Shaping a nanobody against a bacterial DUF5615 protein

The target is a bacterial protein containing a DUF5615 domain. The site on it combines a helical face with neighboring loops and strands.

Target sequence: MKFLVDRCAGHRLAQWLRGQGHDVREATEVSPDPGDQALLRWAVREGRVLVTIDCDFGLLVFHRDEPHAGIVRLPDVPAGQRIALMAQLIERYAADLADRAILTVGTERVRVSRTPRN

Starting nanobody sequence: AVQLQASGGGFVQPGGSLRLSCAASGFTSSGLGMGWFRQAPGKEREFVSYISGVLGSTYYADSVKGRFTISRDNSKNTVYLQMNSLRAEDTATYYCAKGMLLLGRFSRRLVDYWGQGTQVTVSS

Here is the predicted structure of the unmutated complex.
């Protein structure tokens, strides 16, 4: 699977994903920080699921109808817990991620959302 | 489809020990963890223990901490629950489960697969 890992989602998660055989890019590969809209466009251009903690991507896709290639919104927890969450999401929601869904990890459930396709 | 086969239940005196096993089969991976719930007659099914798939982190209900140990043998796709210092209140049907742990909680809603129950009876 192809991923773009946001700065806040962390390098340890990106390296773990690479170790699992995924094609991973990190936002830190670009300097200066391109900002959220540019990251989203990069993910779309390369067909990458965006992995983030930042809720601003929700604003871009739900209120401004920005295109995306799938998004995983993780909670702000230690890197080991983010890795464990991501491993679970990949197993449980593989079909939804392949269909470019938006996954939002809450305290009691994972929300699966989609934006209309044009 | 994923199937979970639980075994190892039985009758034991208070203070005794039992080891439960849960073997997973079908198209499974190690991303989702596995664990145990139990249900006594007239009560709701409650969380007992969980072991995470990737990190092998272990979680226990307060009522079993220090007495029960969960472990995993990946070569056999099997999870074990070693139950020591058993008490009458541990009497229940024990159910193996595979599913998500979110922020330290393995609730029934997060279970994707249930095994058949195995009875544990602790009596003098």
């Amino acid at each position: 699977m192809k991923f773009l890992v946001d700065r806040c989602a962390g390098h340890r998660l990106a390296q773990w994903l690479r170790g699992q055989g995924h094609d991973v890019r990190e936002a830190t590969e670009v300097s200066p920080d391109p900002g959220d809209q540019a990251l989203l466009r990069w993910a779309v251009r390369e067909g990458r699921v965006l992995v983030t903690i930042d809720c601003d991507f929700g604003l871009l896709v739900f209120h401004r109808d920005e295109p995306h290639a799938g998004i995983v919104r993780l909670p702000d927890v230690p890197a080991g817990q983010r890795i464990a969450l991501m491993a679970q999401l990949i197993e449980r929601y593989a079909a939804d991620l392949a269909d470019r869904a938006i996954l939002t990890v809450g305290t009691e459930r994972v929300r699966v959302s989609r934006t209309p396709r044009n | 489809a994923v199937q979970l086969q639980a075994s190892g239940g039985g009758f034991v005196q208070p203070g005794g020990s039992l080891r439960l096993s849960c073997a997973a089969s079908g198209f499974t991976s190690s991303g989702l963890g596995m664990g145990w719930f139990r249900q006594a007659p007239g009560k709701e099914r409650e969380f007992v223990s969980y072991i995470s798939g990737v990190l092998g982190s272990t979680y226990y209900a307060d009522s079993v901490k220090g007495r029960f140990t969960i472990s995993r043998d990946n070569s056999k796709n099997t999870v074990y629950l070693q139950m020591n210092s058993l008490r009458a209140e541990d009497t229940a049907t024990y159910y193996c489960a595979k599913g998500m742990l979110l922020l330290g909680r393995f609730s029934r809603r997060l279970v994707d697969y249930w095994g058949q129950g195995t009875q544990v009876t602790v009596s003098s």

Residues are numbered sequentially along each chain, not by an antibody scheme, and every mutation is in the binder. All structures and outcomes here are computed, so each verdict reflects a prediction and not a laboratory measurement.

At the start, the binder's CDR1 loop meets a target helix at Q88, E91 and R92, and CDR2 lies against target W16, A84 and A87. CDR3 stretches from that helix to the target segment running from T107 to V110.

The first variant, L110Y in CDR3, is predicted to be advantageous. The leucine only grazes target E108 and R109, whereas the tyrosine rests against target R92 and R109 and hydrogen-bonds to the backbone of target V110. A flat ring suits arginine side chains, and the hydroxyl probably helps anchor it. This variant becomes the running best.

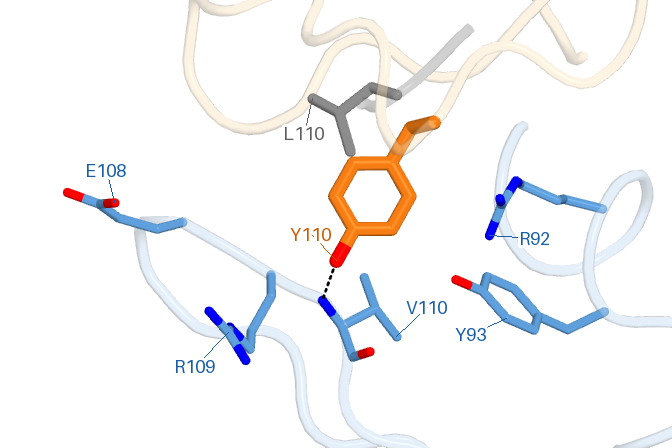
L110Y beside target R92, R109 and V110, with the old side chain in gray, the new one in orange and target residues in blue. In every panel, a dashed line is a polar contact in that particular model; some don't hold up in repeat predictions, and the text doesn't count them.

L32I, in CDR1, is predicted to be damaging. Both isomers touch target Q88, E91 and R92 and make a backbone hydrogen bond to E91, so the local contacts do not explain the result. Farther away, binder L55 loses its contact with target A84. The running best keeps its leucine.

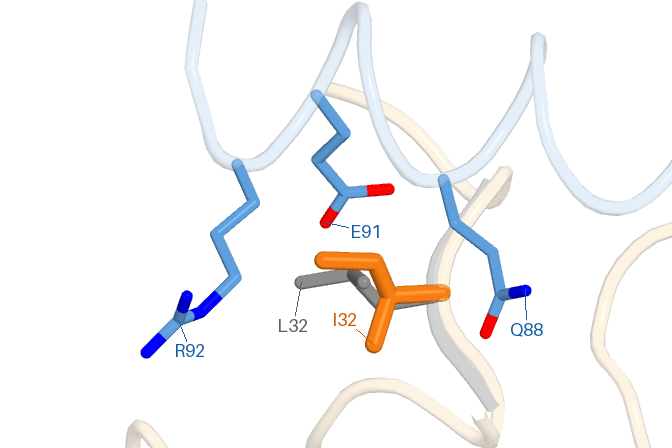
L32I beside target Q88, E91 and R92.

The combination S52N+V54L+M100I+R109N is predicted to be strongly damaging and is dropped. Binder M100 reaches target Q88, R92, Y93 and V110, but the shorter, branched isoleucine loses Y93 and V110. Binder N109 gives up the arginine's hydrogen bond to the target E108 backbone, and the salt bridge from binder K98 to target E91 disappears. In CDR2, N52 only brushes the target, while L54 keeps target W16 and trades A87 for I83. Lost reach at position 100 is a plausible cause, though no mutation is isolated.

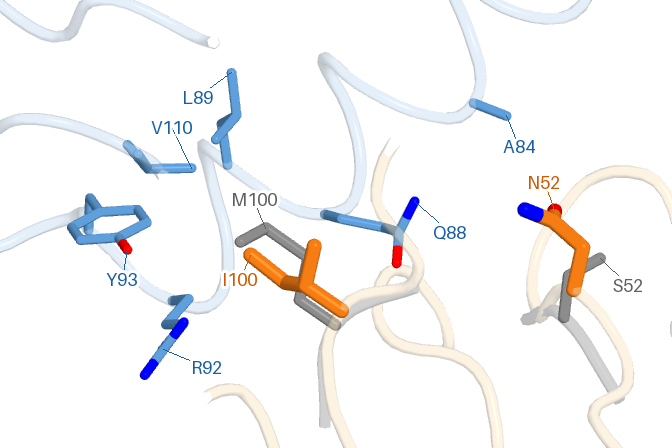
M100I and S52N with target A84, Q88, R92, Y93 and V110.

Next comes G31H+L32I+L55Y+L101I, which is predicted to be advantageous. Where glycine offers only a backbone hydrogen bond to target E91, histidine also lies against target W16 and A87 and hydrogen-bonds to Q20. Binder Y55 covers target G80 as well as A84, small residues that leave room for a ring. Binder I101 preserves the backbone bond to target Q88, while I32 keeps its side-chain contacts but loses its backbone bond to target E91.

The added coverage seems to outweigh other losses, namely the links from binder Y50, K98 and M100 to target Q88, E91 and V110, respectively. All four mutations enter the running best, including L32I, which is unfavorable when tried alone. A group can improve without every member helping.

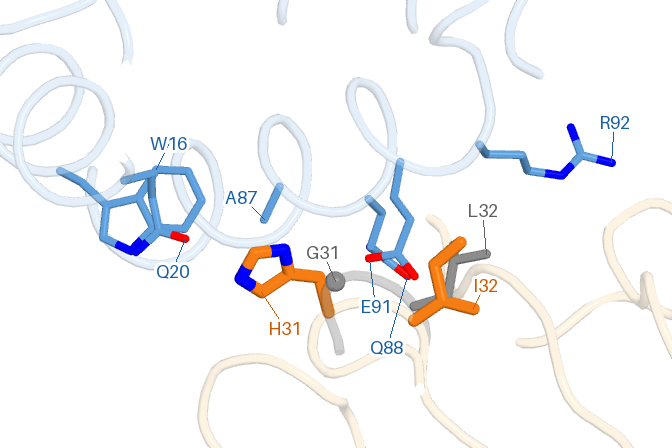
L32I and G31H with target W16, Q20, A87, Q88, E91 and R92.

I32H+L103T is predicted to be severely damaging. In the running best, I32 sits against target Q88, E91 and R92, and L103 against target P75 and T107. Both mutations put more polar groups in place of these hydrocarbon side chains. The variant cannot be placed reliably on the target, so its contacts are unknown, and it is discarded.

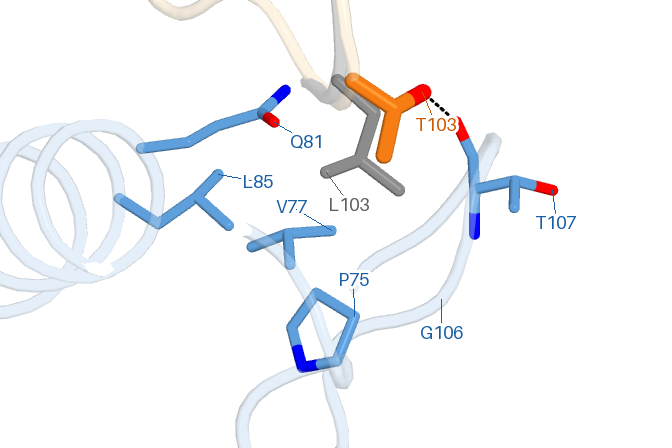
L103T among target P75, V77, L85 and T107.

On its own, I32Q is predicted to be damaging. Glutamine touches target E91 and bonds to it through the backbone, but lets go of Q88 and R92. A new backbone bond from binder Y110 to target R92 does not make up the difference. These polar target residues have hydrocarbon stems, which may be better served by a nonpolar partner. Isoleucine stays.

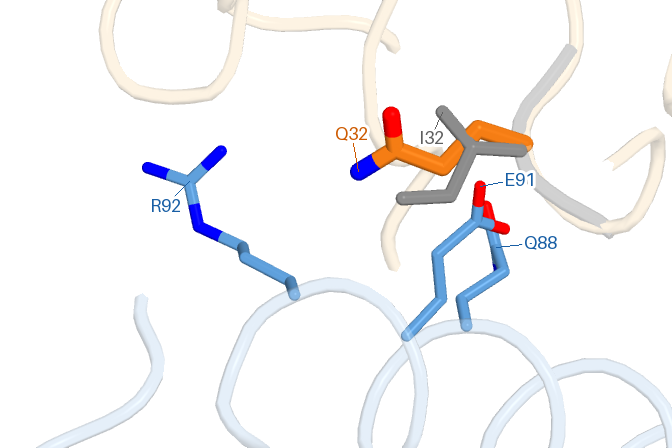
I32Q next to target Q88, E91 and R92.

With L103R+R109Y, the predicted effect is strongly damaging, and the running best stands. The first mutation puts a charge where leucine meets target P75 and T107. The second removes a binder arginine that touches the like-charged target R109, which might have seemed helpful. No dependable arrangement of the complex emerges, so contacts cannot apportion the harm.

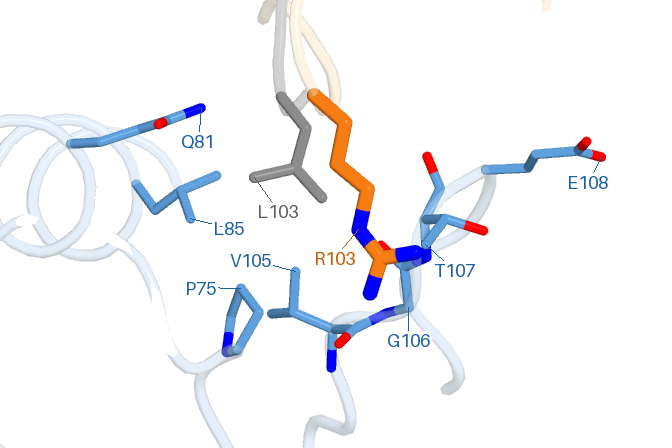
L103R laid onto the earlier design's pose, near target P75, L85, T107 and E108.

S30I+I32V+L103H+Y110H is also predicted to be strongly damaging. Binder I30 gains a backbone bond to target E91, as does V32, but the valine's side chain reaches only target Q88. Binder H103 keeps target T107 and exchanges P75 for a hydrogen bond to the G106 backbone. Binder H110 bonds to the target E108 backbone but loses all the tyrosine's contacts, and binder H31 shifts from target Q20 toward E91. New hydrogen bonds apparently fail to repay the lost packing, and nothing is kept.

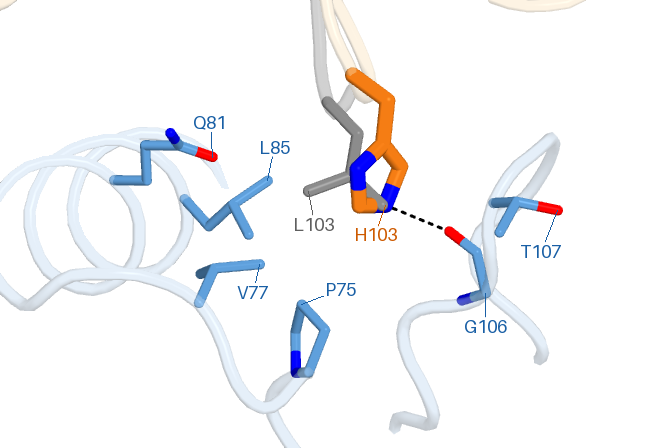
L103H near target P75, L85, G106 and T107.

The CDR2 pair S52D+V54I is predicted to be advantageous and joins the running best. Valine merely skims target A84 and A87, while the larger isoleucine settles against target W16 and A84. Neither serine nor aspartate at binder position 52 has a steady target contact. Elsewhere, binder Y55 gains a hydrogen bond to the target G80 backbone, binder R105 forms a salt bridge with target E108, and binder S30 replaces S29 in bonding to target E91. Better filling of a nonpolar patch is a reasonable reading, but an indirect role for D52 remains possible.

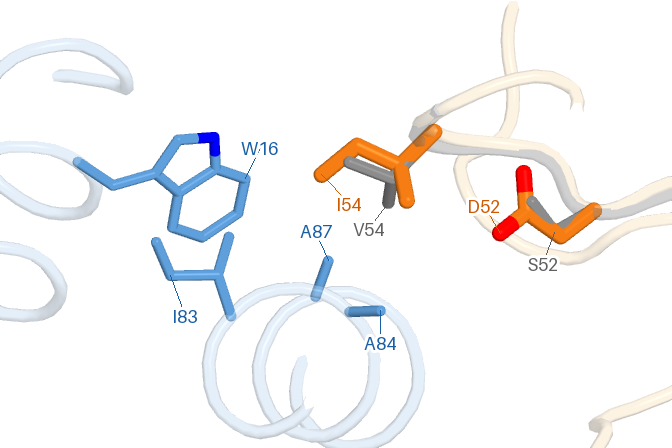
V54I and S52D with target W16, I83, A84 and A87.

H31G+I32L+I101L+Y110L restores four starting residues and is predicted to be damaging. Glycine cannot cover target W16 and A87, and binder L110 loses the tyrosine's hold on target R92, R109 and V110. The leucines at 32 and 101 retain the isoleucines' contacts, which suggests that the missing rings matter more. The running best is unchanged.

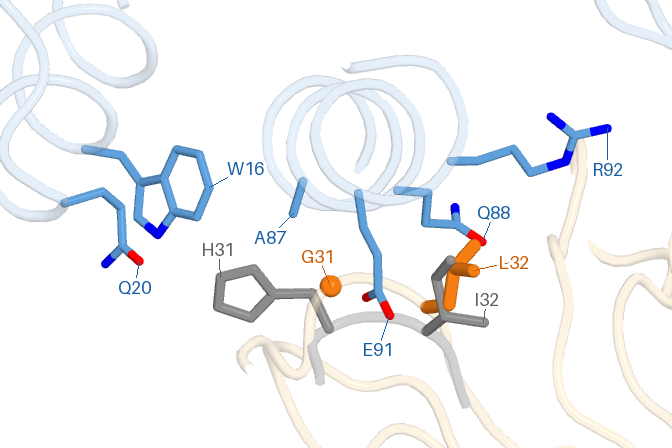
I32L and H31G beside target W16, A87, Q88, E91 and R92.

A smaller reversal, I32L+Y55L, is predicted to be strongly damaging and is set aside. Binder L55 still touches target A84 but loses both the contact and the hydrogen bond with G80. Binder L32 gains a backbone bond to target E91 while leaving R92, and binder I54 slips from target W16 toward A87. The result fits a useful role for the tyrosine, although the two mutations are not separated.

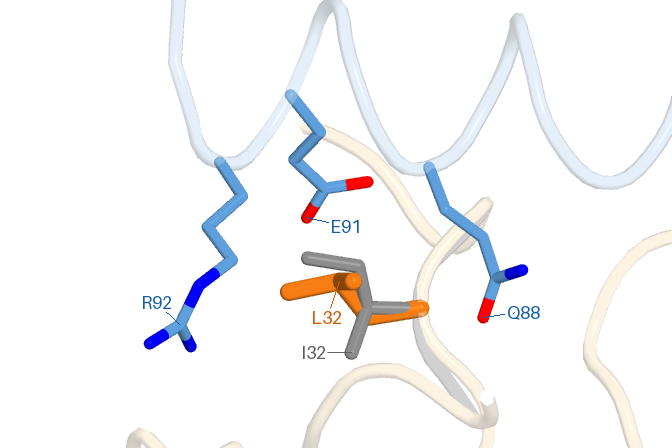
I32L against target Q88, E91 and R92.

Trimming a single carbon with I32V is predicted to be damaging. Valine keeps target Q88 and E91 but falls short of R92. Binder D112 also stops resting against that arginine, and binder I54 leaves target W16. Length therefore seems to matter here along with nonpolar character, and isoleucine is retained.

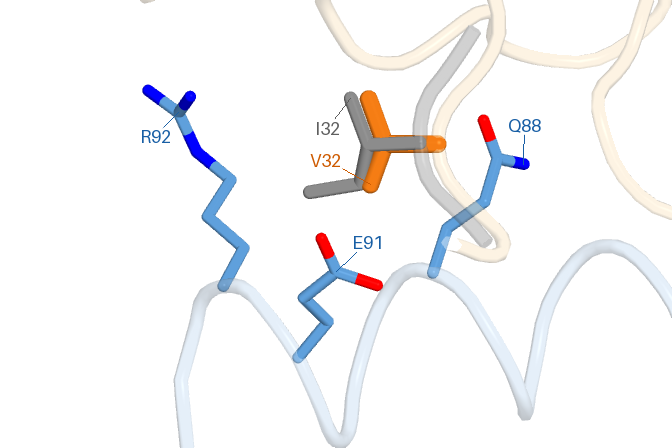
I32V alongside target Q88, E91 and R92.

I32L+M100L+I101L+Y110F, a set of conservative mutations, is predicted to be damaging. Binder L100 touches only target Q88, where methionine also reaches R92 and Y93. Binder F110 keeps target R109 but loses R92 and, lacking a hydroxyl, the bond to the target V110 backbone. Positions 32 and 101 keep their contacts, so the losses at 100 and 110 are the likelier causes. None is carried forward.

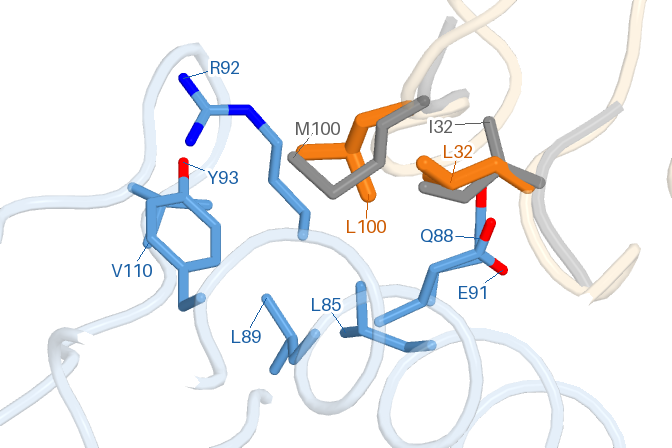
M100L and I32L with target Q88, E91, R92 and Y93.

For H31G+Y55V, the predicted outcome is severely damaging. Glycine keeps only the backbone bond to target E91, and valine makes no lasting contact where tyrosine covers target G80 and A84. Binder I54 also moves off target W16 and A84 onto A87. Shrinking both side chains appears to uncover much of this end of the site, and the running best keeps both rings.

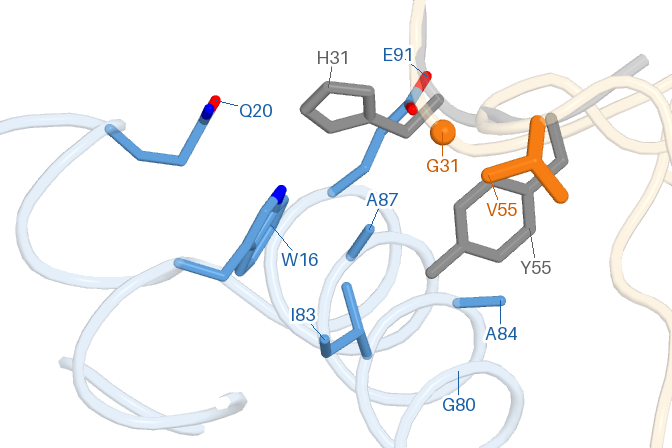
H31G and Y55V near target W16, G80, A84, A87 and E91.

In CDR3, L103N+Y110G is predicted to be strongly damaging. Binder L103 by now spans target P75, L85 and T107, but asparagine holds only T107. Glycine at 110 offers nothing in place of the tyrosine's contacts, and the salt bridge from binder R105 to target E108 goes too. The loop probably loses support at both positions, and the variant is not kept.

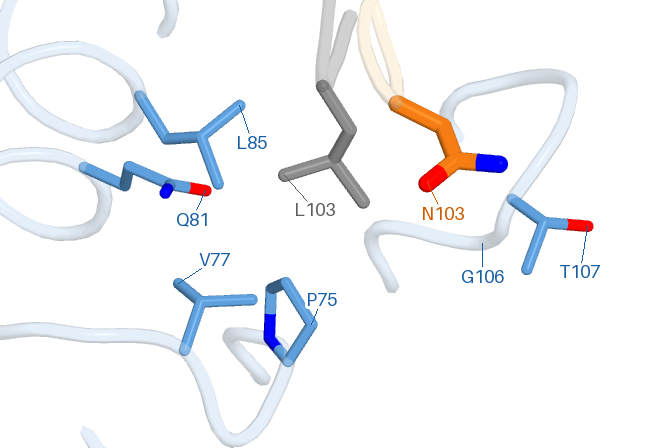
L103N among target P75, L85 and T107.

I32T+L103G+R109E+Y110F is likewise predicted to be strongly damaging and is dropped. Binder T32 hydrogen-bonds to target E91 but leaves R92, and binder G103 loses target P75 and L85 and scarcely reaches T107. Binder F110 retains only target R92. Binder E109 might be expected to attract the nearby target arginines, yet it makes just a backbone bond to R92. Again, added polar contacts seem not to compensate for lost packing.

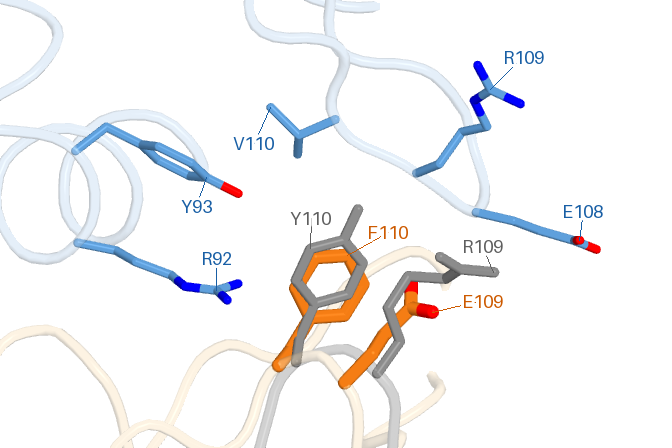
Y110F and R109E with target R92, E108, R109 and V110.

The overall best design carries G31H+L32I+S52D+V54I+L55Y+L101I+L110Y. It is predicted to be far better than the starting nanobody, and its interface is modelled with confidence.

Final sequence: AVQLQASGGGFVQPGGSLRLSCAASGFTSSHIGMGWFRQAPGKEREFVSYIDGIYGSTYYADSVKGRFTISRDNSKNTVYLQMNSLRAEDTATYYCAKGMILLGRFSRRYVDYWGQGTQVTVSS

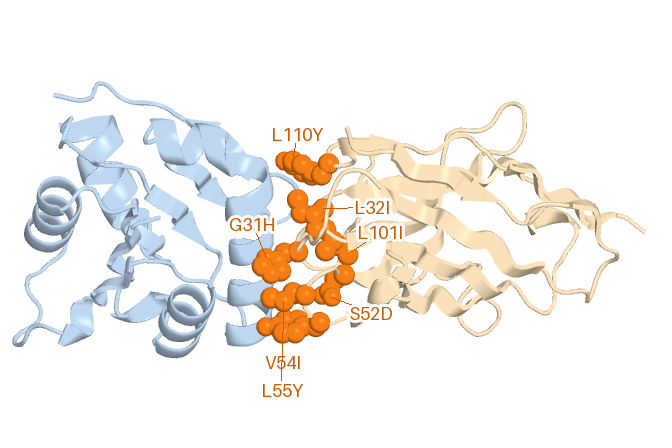
The whole final complex, with the target in pale blue, the binder in pale orange and side chains that differ from the start as orange spheres.

Against this target, the predictions favor side chains that cover the surface, with hydrogen bonds added to that coverage. The clearest case is tyrosine at binder position 110, which meets target R92 and R109 and bonds to the V110 backbone. Binder position 32 favors a nonpolar side chain long enough to span target Q88, E91 and R92. Isoleucine fares better there than valine or glutamine, though leucine beats it in their only isolated comparison.

The other preferences come from grouped mutations and are less certain. They point to binder H31 and I54 around target W16, binder Y55 over target G80 and A84, a flexible binder M100 reaching target Y93, and binder L103 against target P75 and L85. Salt bridges from binder R105 and D112 to target E108 and R92 also support the modelled interface, as does binder L102, but these positions are never varied. The predictions argue against shrinking the rings at 31, 55 and 110, making position 103 small or polar, and giving up broad contact for an extra hydrogen bond.